User: What surface does this minibinder cover on its target, the DUF3558 domain-containing protein from Actinokineospora spheciospongiae?

Target: MASLDPCEMLTDAQKRTLGVTGEPKPNETTSSKYCQWQVDDNPAVPDGYALGVLVFPESGIDQVNAVGEKTPVTVGSRRAIQSVRAGGSVCAISIEVTATSRVDVQASGDDAPELCTAALDAAKVVEPELP

Starting binder: GIPVKLEIEDDPGVKVYIYRSSDYVKIRIEAKGLSESAIKVIAPSDYPVFLFRKGNDFDFIIFKD

The two are predicted to dock like this:
Amino acid sequence: MASLDPCEMLTDAQKRTLGVTGEPKPNETTSSKYCQWQVDDNPAVPDGYALGVLVFPESGIDQVNAVGEKTPVTVGSRRAIQSVRAGGSVCAISIEVTATSRVDVQASGDDAPELCTAALDAAKVVEPELP
Amino acid sequence: GIPVKLEIEDDPGVKVYIYRSSDYVKIRIEAKGLSESAIKVIAPSDYPVFLFRKGNDFDFIIFKD
């Protein structure tokens, strides 16, 4: 978990499949390391969105803190939670890695319904790269 | 609210819109030809900052995860 680098989790081919057009922007918070990319080449979201991948080595999916609706989903064989955040501007898929760790894959933009579909599609690409 | 610092190079015609609640801040910057490098957004260390660009407009979205 602590050795995962969110900016290195996607190959160039996977980025092309997702429609990524921007360079990776790495950053961190006190609880996560994260990376983001501009996505302009996904026809399902014609206005584009910002893709985020966040690694939480010490916070599992049962600790997801979202004000909006949380929906259990499955990504591959893993438990996950879909949540809408930031007043509808963000949809995140929080994927269980262990009982106490997770990876969030999220889409940020203008439209929550399209954002959740985009986030889930990206989560399915990220999930095989998780331990 | 979440304390956020915004720095922009002066550019006539730049419009800044701030949307905030207890759990997030969204800053929309509308400008013609403003470079992303002309904008700096600083948030507390437990808040990620996401940037979404649509044409010449920038949305910075800050929320606690």

Model: It covers a face of beta strands and their adjoining loops. The binder's fifth strand hydrogen-bonds through its backbone to target Y34, Q36 and Q38, while its sixth lies against target R85, A86 and V90. All structures and changes in binding here are computed, with no measurement to confirm them. Each variant is compared with the parent sequence, the best design so far.

User: What does D23P/R53G do to the binder?

Model: It brings a large predicted loss. Loop residue P23 still touches target V67, and G53 keeps the backbone bond to target Q38, but salt bridges to target D47 and D110 disappear elsewhere. Glycine may loosen the fifth strand, or proline may strain the loop.

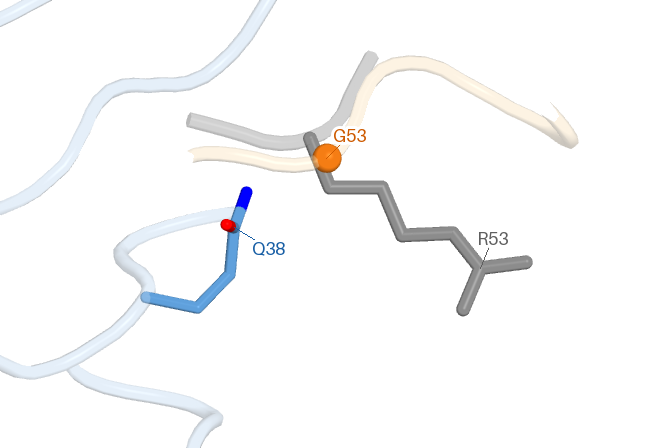
R53G beside target Q38, with the old side chain gray, the new one orange and target residues blue. These views use one predicted model apiece and draw its polar contacts as dashes; the description keeps to bonds found in a majority of the models.

User: What about S45D?

Model: It is predicted to be neutral. This loop position bonds to target T30 backbone to backbone, which aspartate also manages.

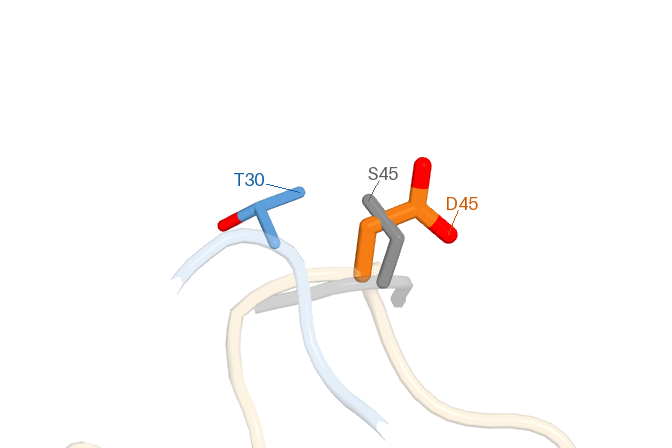
S45D beside target T30.

User: And R53K?

Model: The variant ranks about the same. Lysine preserves both the positive charge and the backbone bond to target Q38.

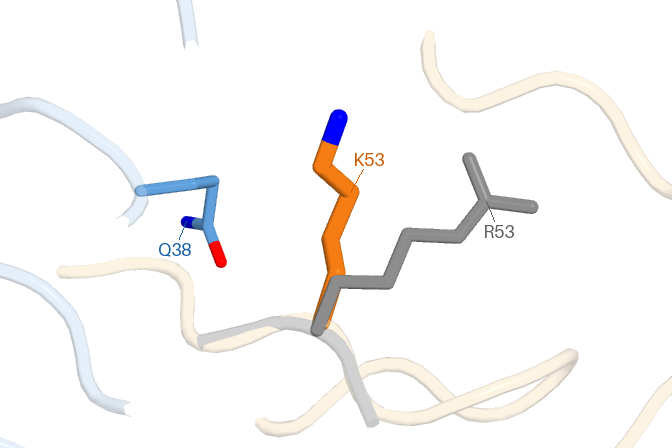
R53K beside target Q38.

User: How does S45T/I61Y fare?

Model: It is level by the score. T45 adds hydrogen bonds to target T30. In the sixth strand, where isoleucine made only glancing contact, Y61 rests against target S89, V90, S108 and G109 and bonds to the G109 backbone. The added contacts bring no evident advantage.

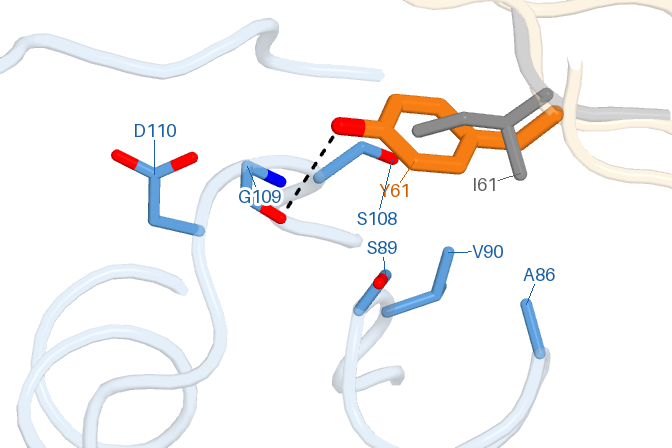
I61Y among target A86, S89, V90, S108, G109 and D110.

User: What happens with K26M?

Model: Predicted binding is essentially unchanged. This third-strand lysine grazed target S89 and D110, and methionine grazes only S89. Binder R28 loses its salt bridge to target D110, suggesting that bridge is dispensable.

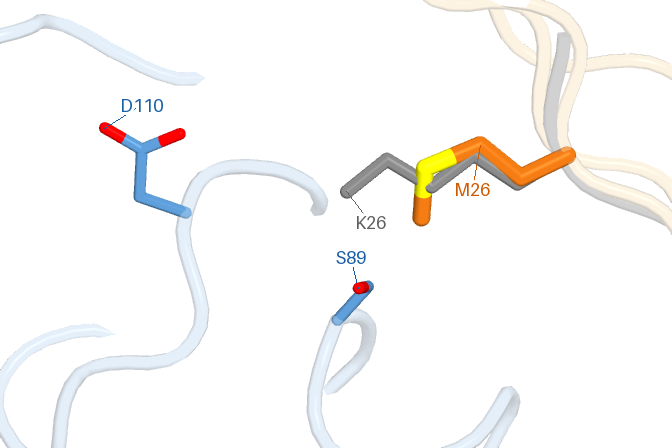
K26M near target S89 and D110.

User: And I61M?

Model: This replacement is predicted to be neutral. Methionine settles against target A86 as binder F63 leaves it, perhaps an even trade.

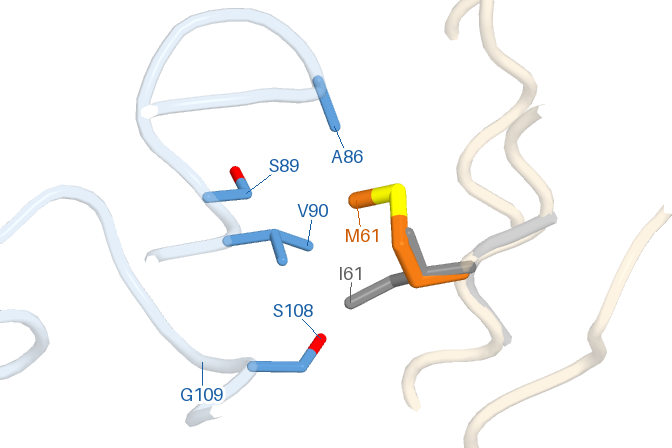
I61M among target A86, S89, V90, S108 and G109.

User: What does S45N do?

Model: It ranks alongside the parent sequence, still the starting design. The backbone bond to target T30 persists, as it did with aspartate and threonine, so the side chain seems to matter little.

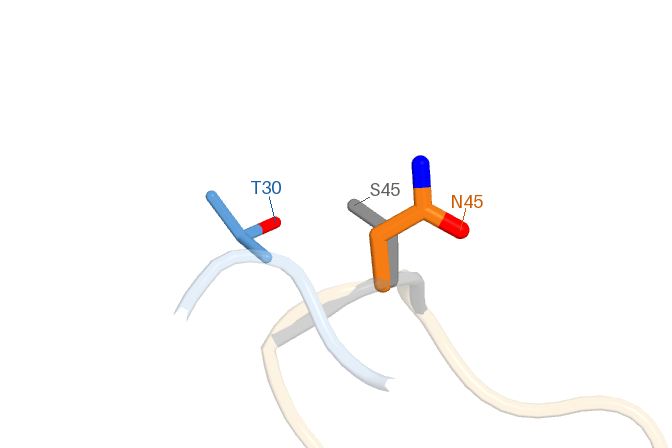
S45N beside target T30.

User: How about D65N?

Model: It gives a predicted gain and becomes the parent sequence. The binder's terminal residue stays against target F56 and adds hydrogen bonds to target N65, R102 and D104, while binder K64 bonds through its backbone to target R85. A neutral amide can donate hydrogen bonds and probably suits the neighborhood of acidic D104 better than aspartate does.

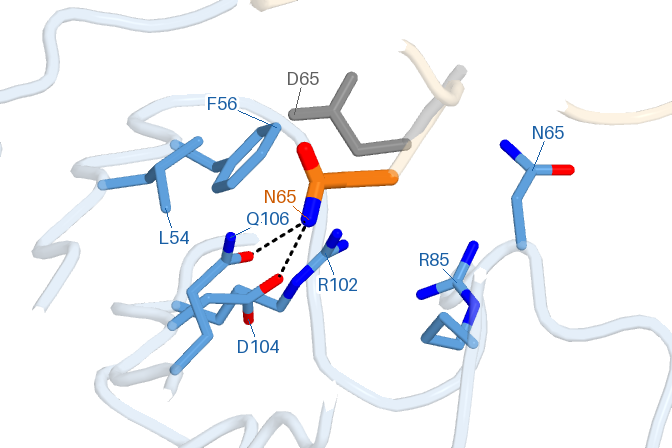
D65N among target F56, N65, R85, R102 and D104.

User: What comes of K54E?

Model: The variant is about as likely to bind, by the model. Lysine, in the fifth strand, formed salt bridges with target D47 and D110, whereas glutamate puts a like charge near them. The contacts do not explain this tolerance.

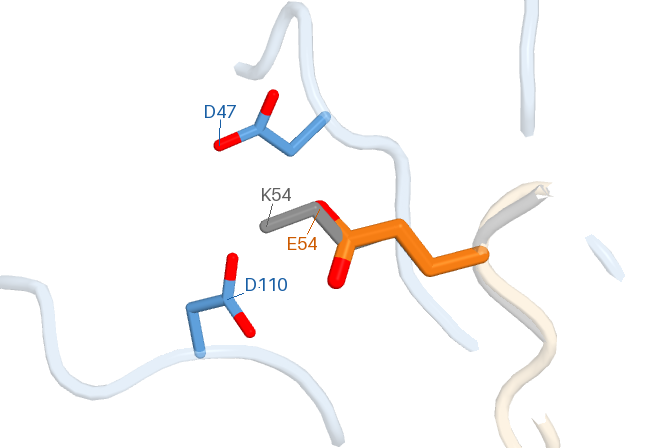
K54E near target D47 and D110.

User: And V49Y/R53N?

Model: It ranks far worse. Both fifth-strand positions keep their backbone bonds, to target Y34, Q36 and Q38, though binder K26 loses its bond to target S89 and binder K54 its bridge to target D47. Tyrosine's bulk or the loss of a long, positive side chain at 53 could be responsible.

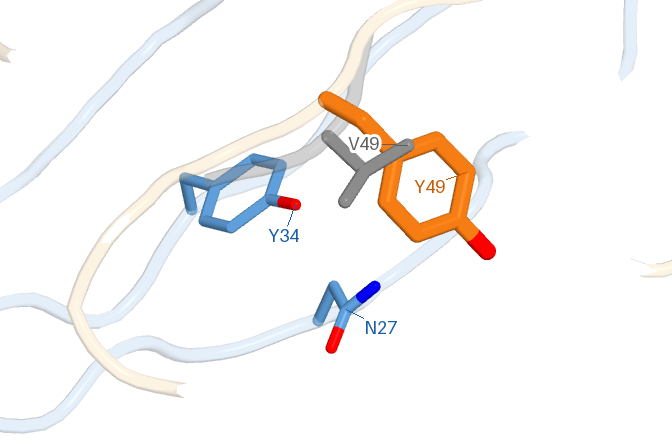
V49Y near target N27 and Y34.

User: What about D46H/F63Q?

Model: The pair is predicted to be neutral. Loop position 46 only brushes target T29 and T30 either way. In the sixth strand, Q63 keeps target V90 but exchanges contact with R85 for a hydrogen bond to Q106, which may compensate for the missing ring.

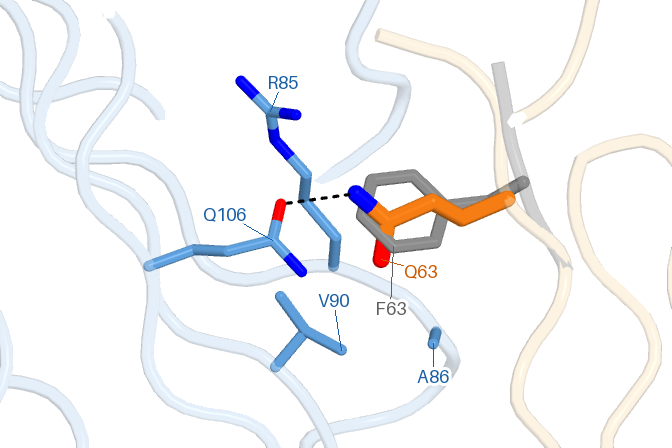
F63Q among target R85, A86, V90 and Q106.

User: How does N65F do?

Model: It is inferior by the score. The ring lies against target T29, L54 and F56, but the hydrogen bonds to target N65, R102 and D104 are gone. Nonpolar contact appears to be a poor substitute here.

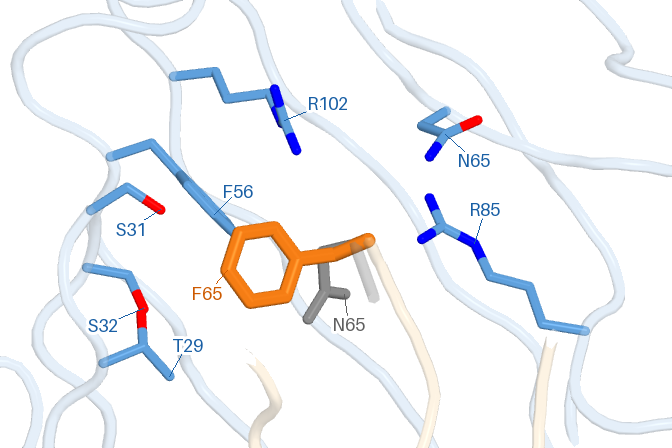
N65F among target T29, F56, N65 and R102.

User: And F50L?

Model: The result is a predicted loss. From the fifth strand, phenylalanine nestled against target Y34, L54 and Q106, while leucine only skims that patch. A broad, flat ring probably fills the space better.

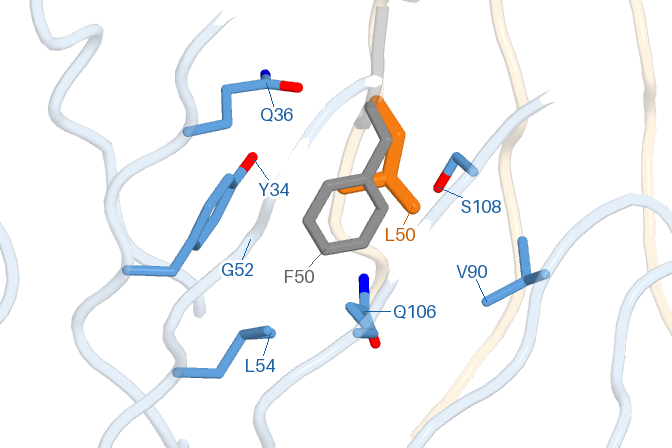
F50L among target Y34, Q36, L54 and Q106.

User: What does Y24Q do?

Model: It makes the design less likely to bind, by the model. This loop tyrosine covered target A86 and G87, and glutamine reaches only A86. A ring may be better at lying over the backbone that glycine leaves exposed.

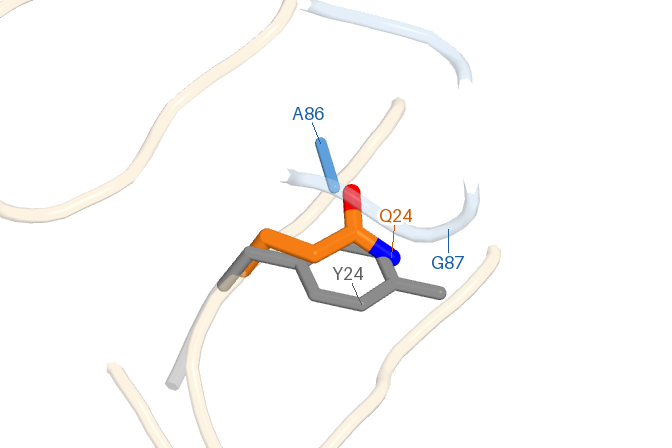
Y24Q beside target A86 and G87.

User: How about R28M/E36A?

Model: It is predicted to be deleterious. Third-strand R28 paired with target D110 and loop residue E36 with target K25, and neither replacement holds a steady contact. Binder K54 also leaves target D47. Since neutral variants lost the R28 bridge too, E36 may matter more, but no variant isolates it.

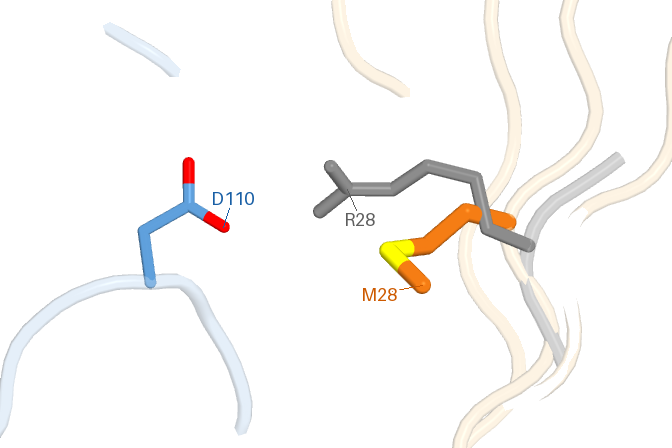
R28M near target D110.

User: And F50Q/L51P?

Model: This variant is far inferior by the score. Q50 hydrogen-bonds to target Q106 and S108 but gives up the ring's contacts with Y34 and L54. Proline has no backbone NH, and binder positions 49 and 51 both lose their bonds to target Q36. Poorer packing and a disturbed strand plausibly combine.

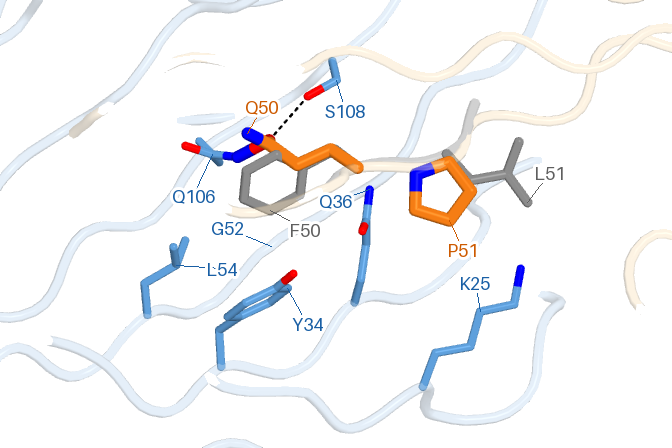
F50Q/L51P among target Y34, Q36, L54, Q106 and S108.

User: What happens with I61G/F63W?

Model: It ranks worse. Glycine gives up isoleucine's light contacts, while tryptophan keeps target V90 and shifts from R85 to A86. Both positions tolerated other replacements, so glycine may be destabilizing the sixth strand, though tryptophan's bulk could also contribute.

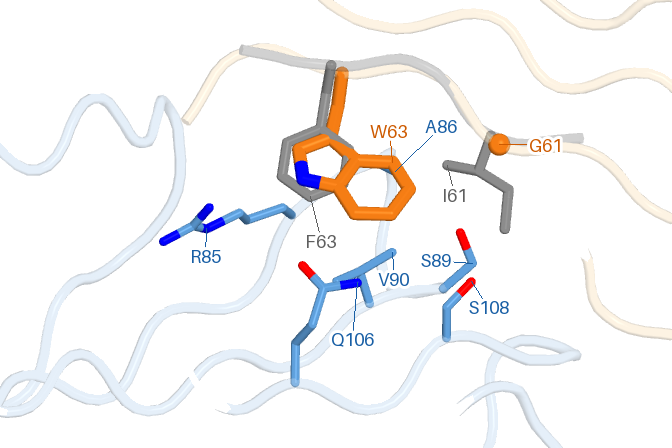
I61G/F63W among target R85, A86, S89, V90 and S108.

User: What about Y24F/F50L?

Model: It shows a predicted loss. F24 still covers target A86 and G87, but L50 again sits loosely by target Y34 and Q106. F50L was unfavorable alone, making it the likelier cause.

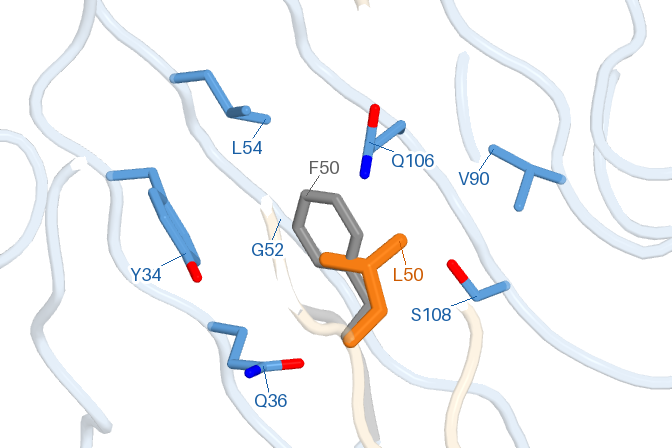
F50L among target Y34, Q36, L54 and Q106.

User: And P48A/L51V?

Model: The variant ranks better and becomes the parent sequence. In the fifth strand, A48 keeps contact with target Y34 while releasing T29 and L54, and V51 retains the backbone bond to target Q36. Binder F50 now also reaches target Q36 and G52, and binder F52 trades target G48 for A50. Removing proline's constraint and adding strand-favoring valine may seat the strand better, though neither can be credited alone.

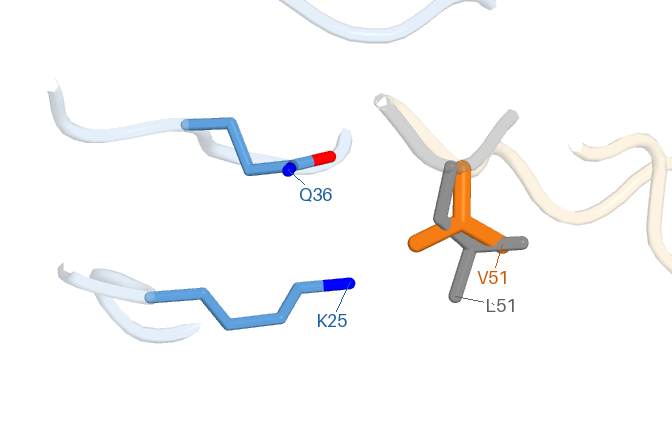
L51V near target K25 and Q36.

User: Which design is best overall?

Model: The one carrying P48A/L51V/D65N, which ranks far better than the start and has a confidently predicted interface.

Its sequence: GIPVKLEIEDDPGVKVYIYRSSDYVKIRIEAKGLSESAIKVIAPSDYAVFVFRKGNDFDFIIFKN

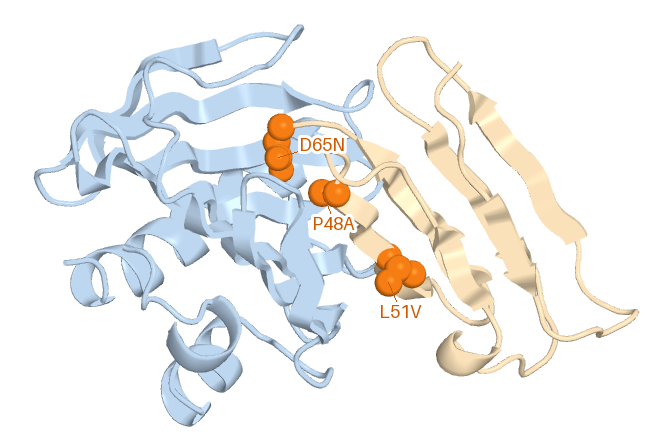
The final complex, with the target pale blue, the binder pale orange and side chains that differ from the start as orange spheres.

User: What does this target want from a binder?

Model: The predictions favor a regular strand whose backbone, at binder positions 49, 51 and 53, bonds to target Y34, Q36 and Q38. Along it they favor phenylalanine at 50, and alanine at 48 together with valine at 51. Binder F52 also lies in the interface, though it is never varied.

Around that strand, they favor an aromatic ring at binder position 24, over target A86 and G87, and asparagine at 65. That asparagine's hydrogen bonds do not persist in the final model, where it only rests against target F56, so the reason for its advantage is uncertain. Keeping arginine or lysine at 53 and glutamate at 36 looks prudent, although the predicted losses there come from paired replacements.

Binder positions 26, 45 and 54 accept the replacements tried, and extra contact at 61 brings no clear predicted gain. The predictions argue against leucine at 50, glutamine at 24 and phenylalanine at 65 and, less directly, against proline at 51 or glycine within the contacting strands.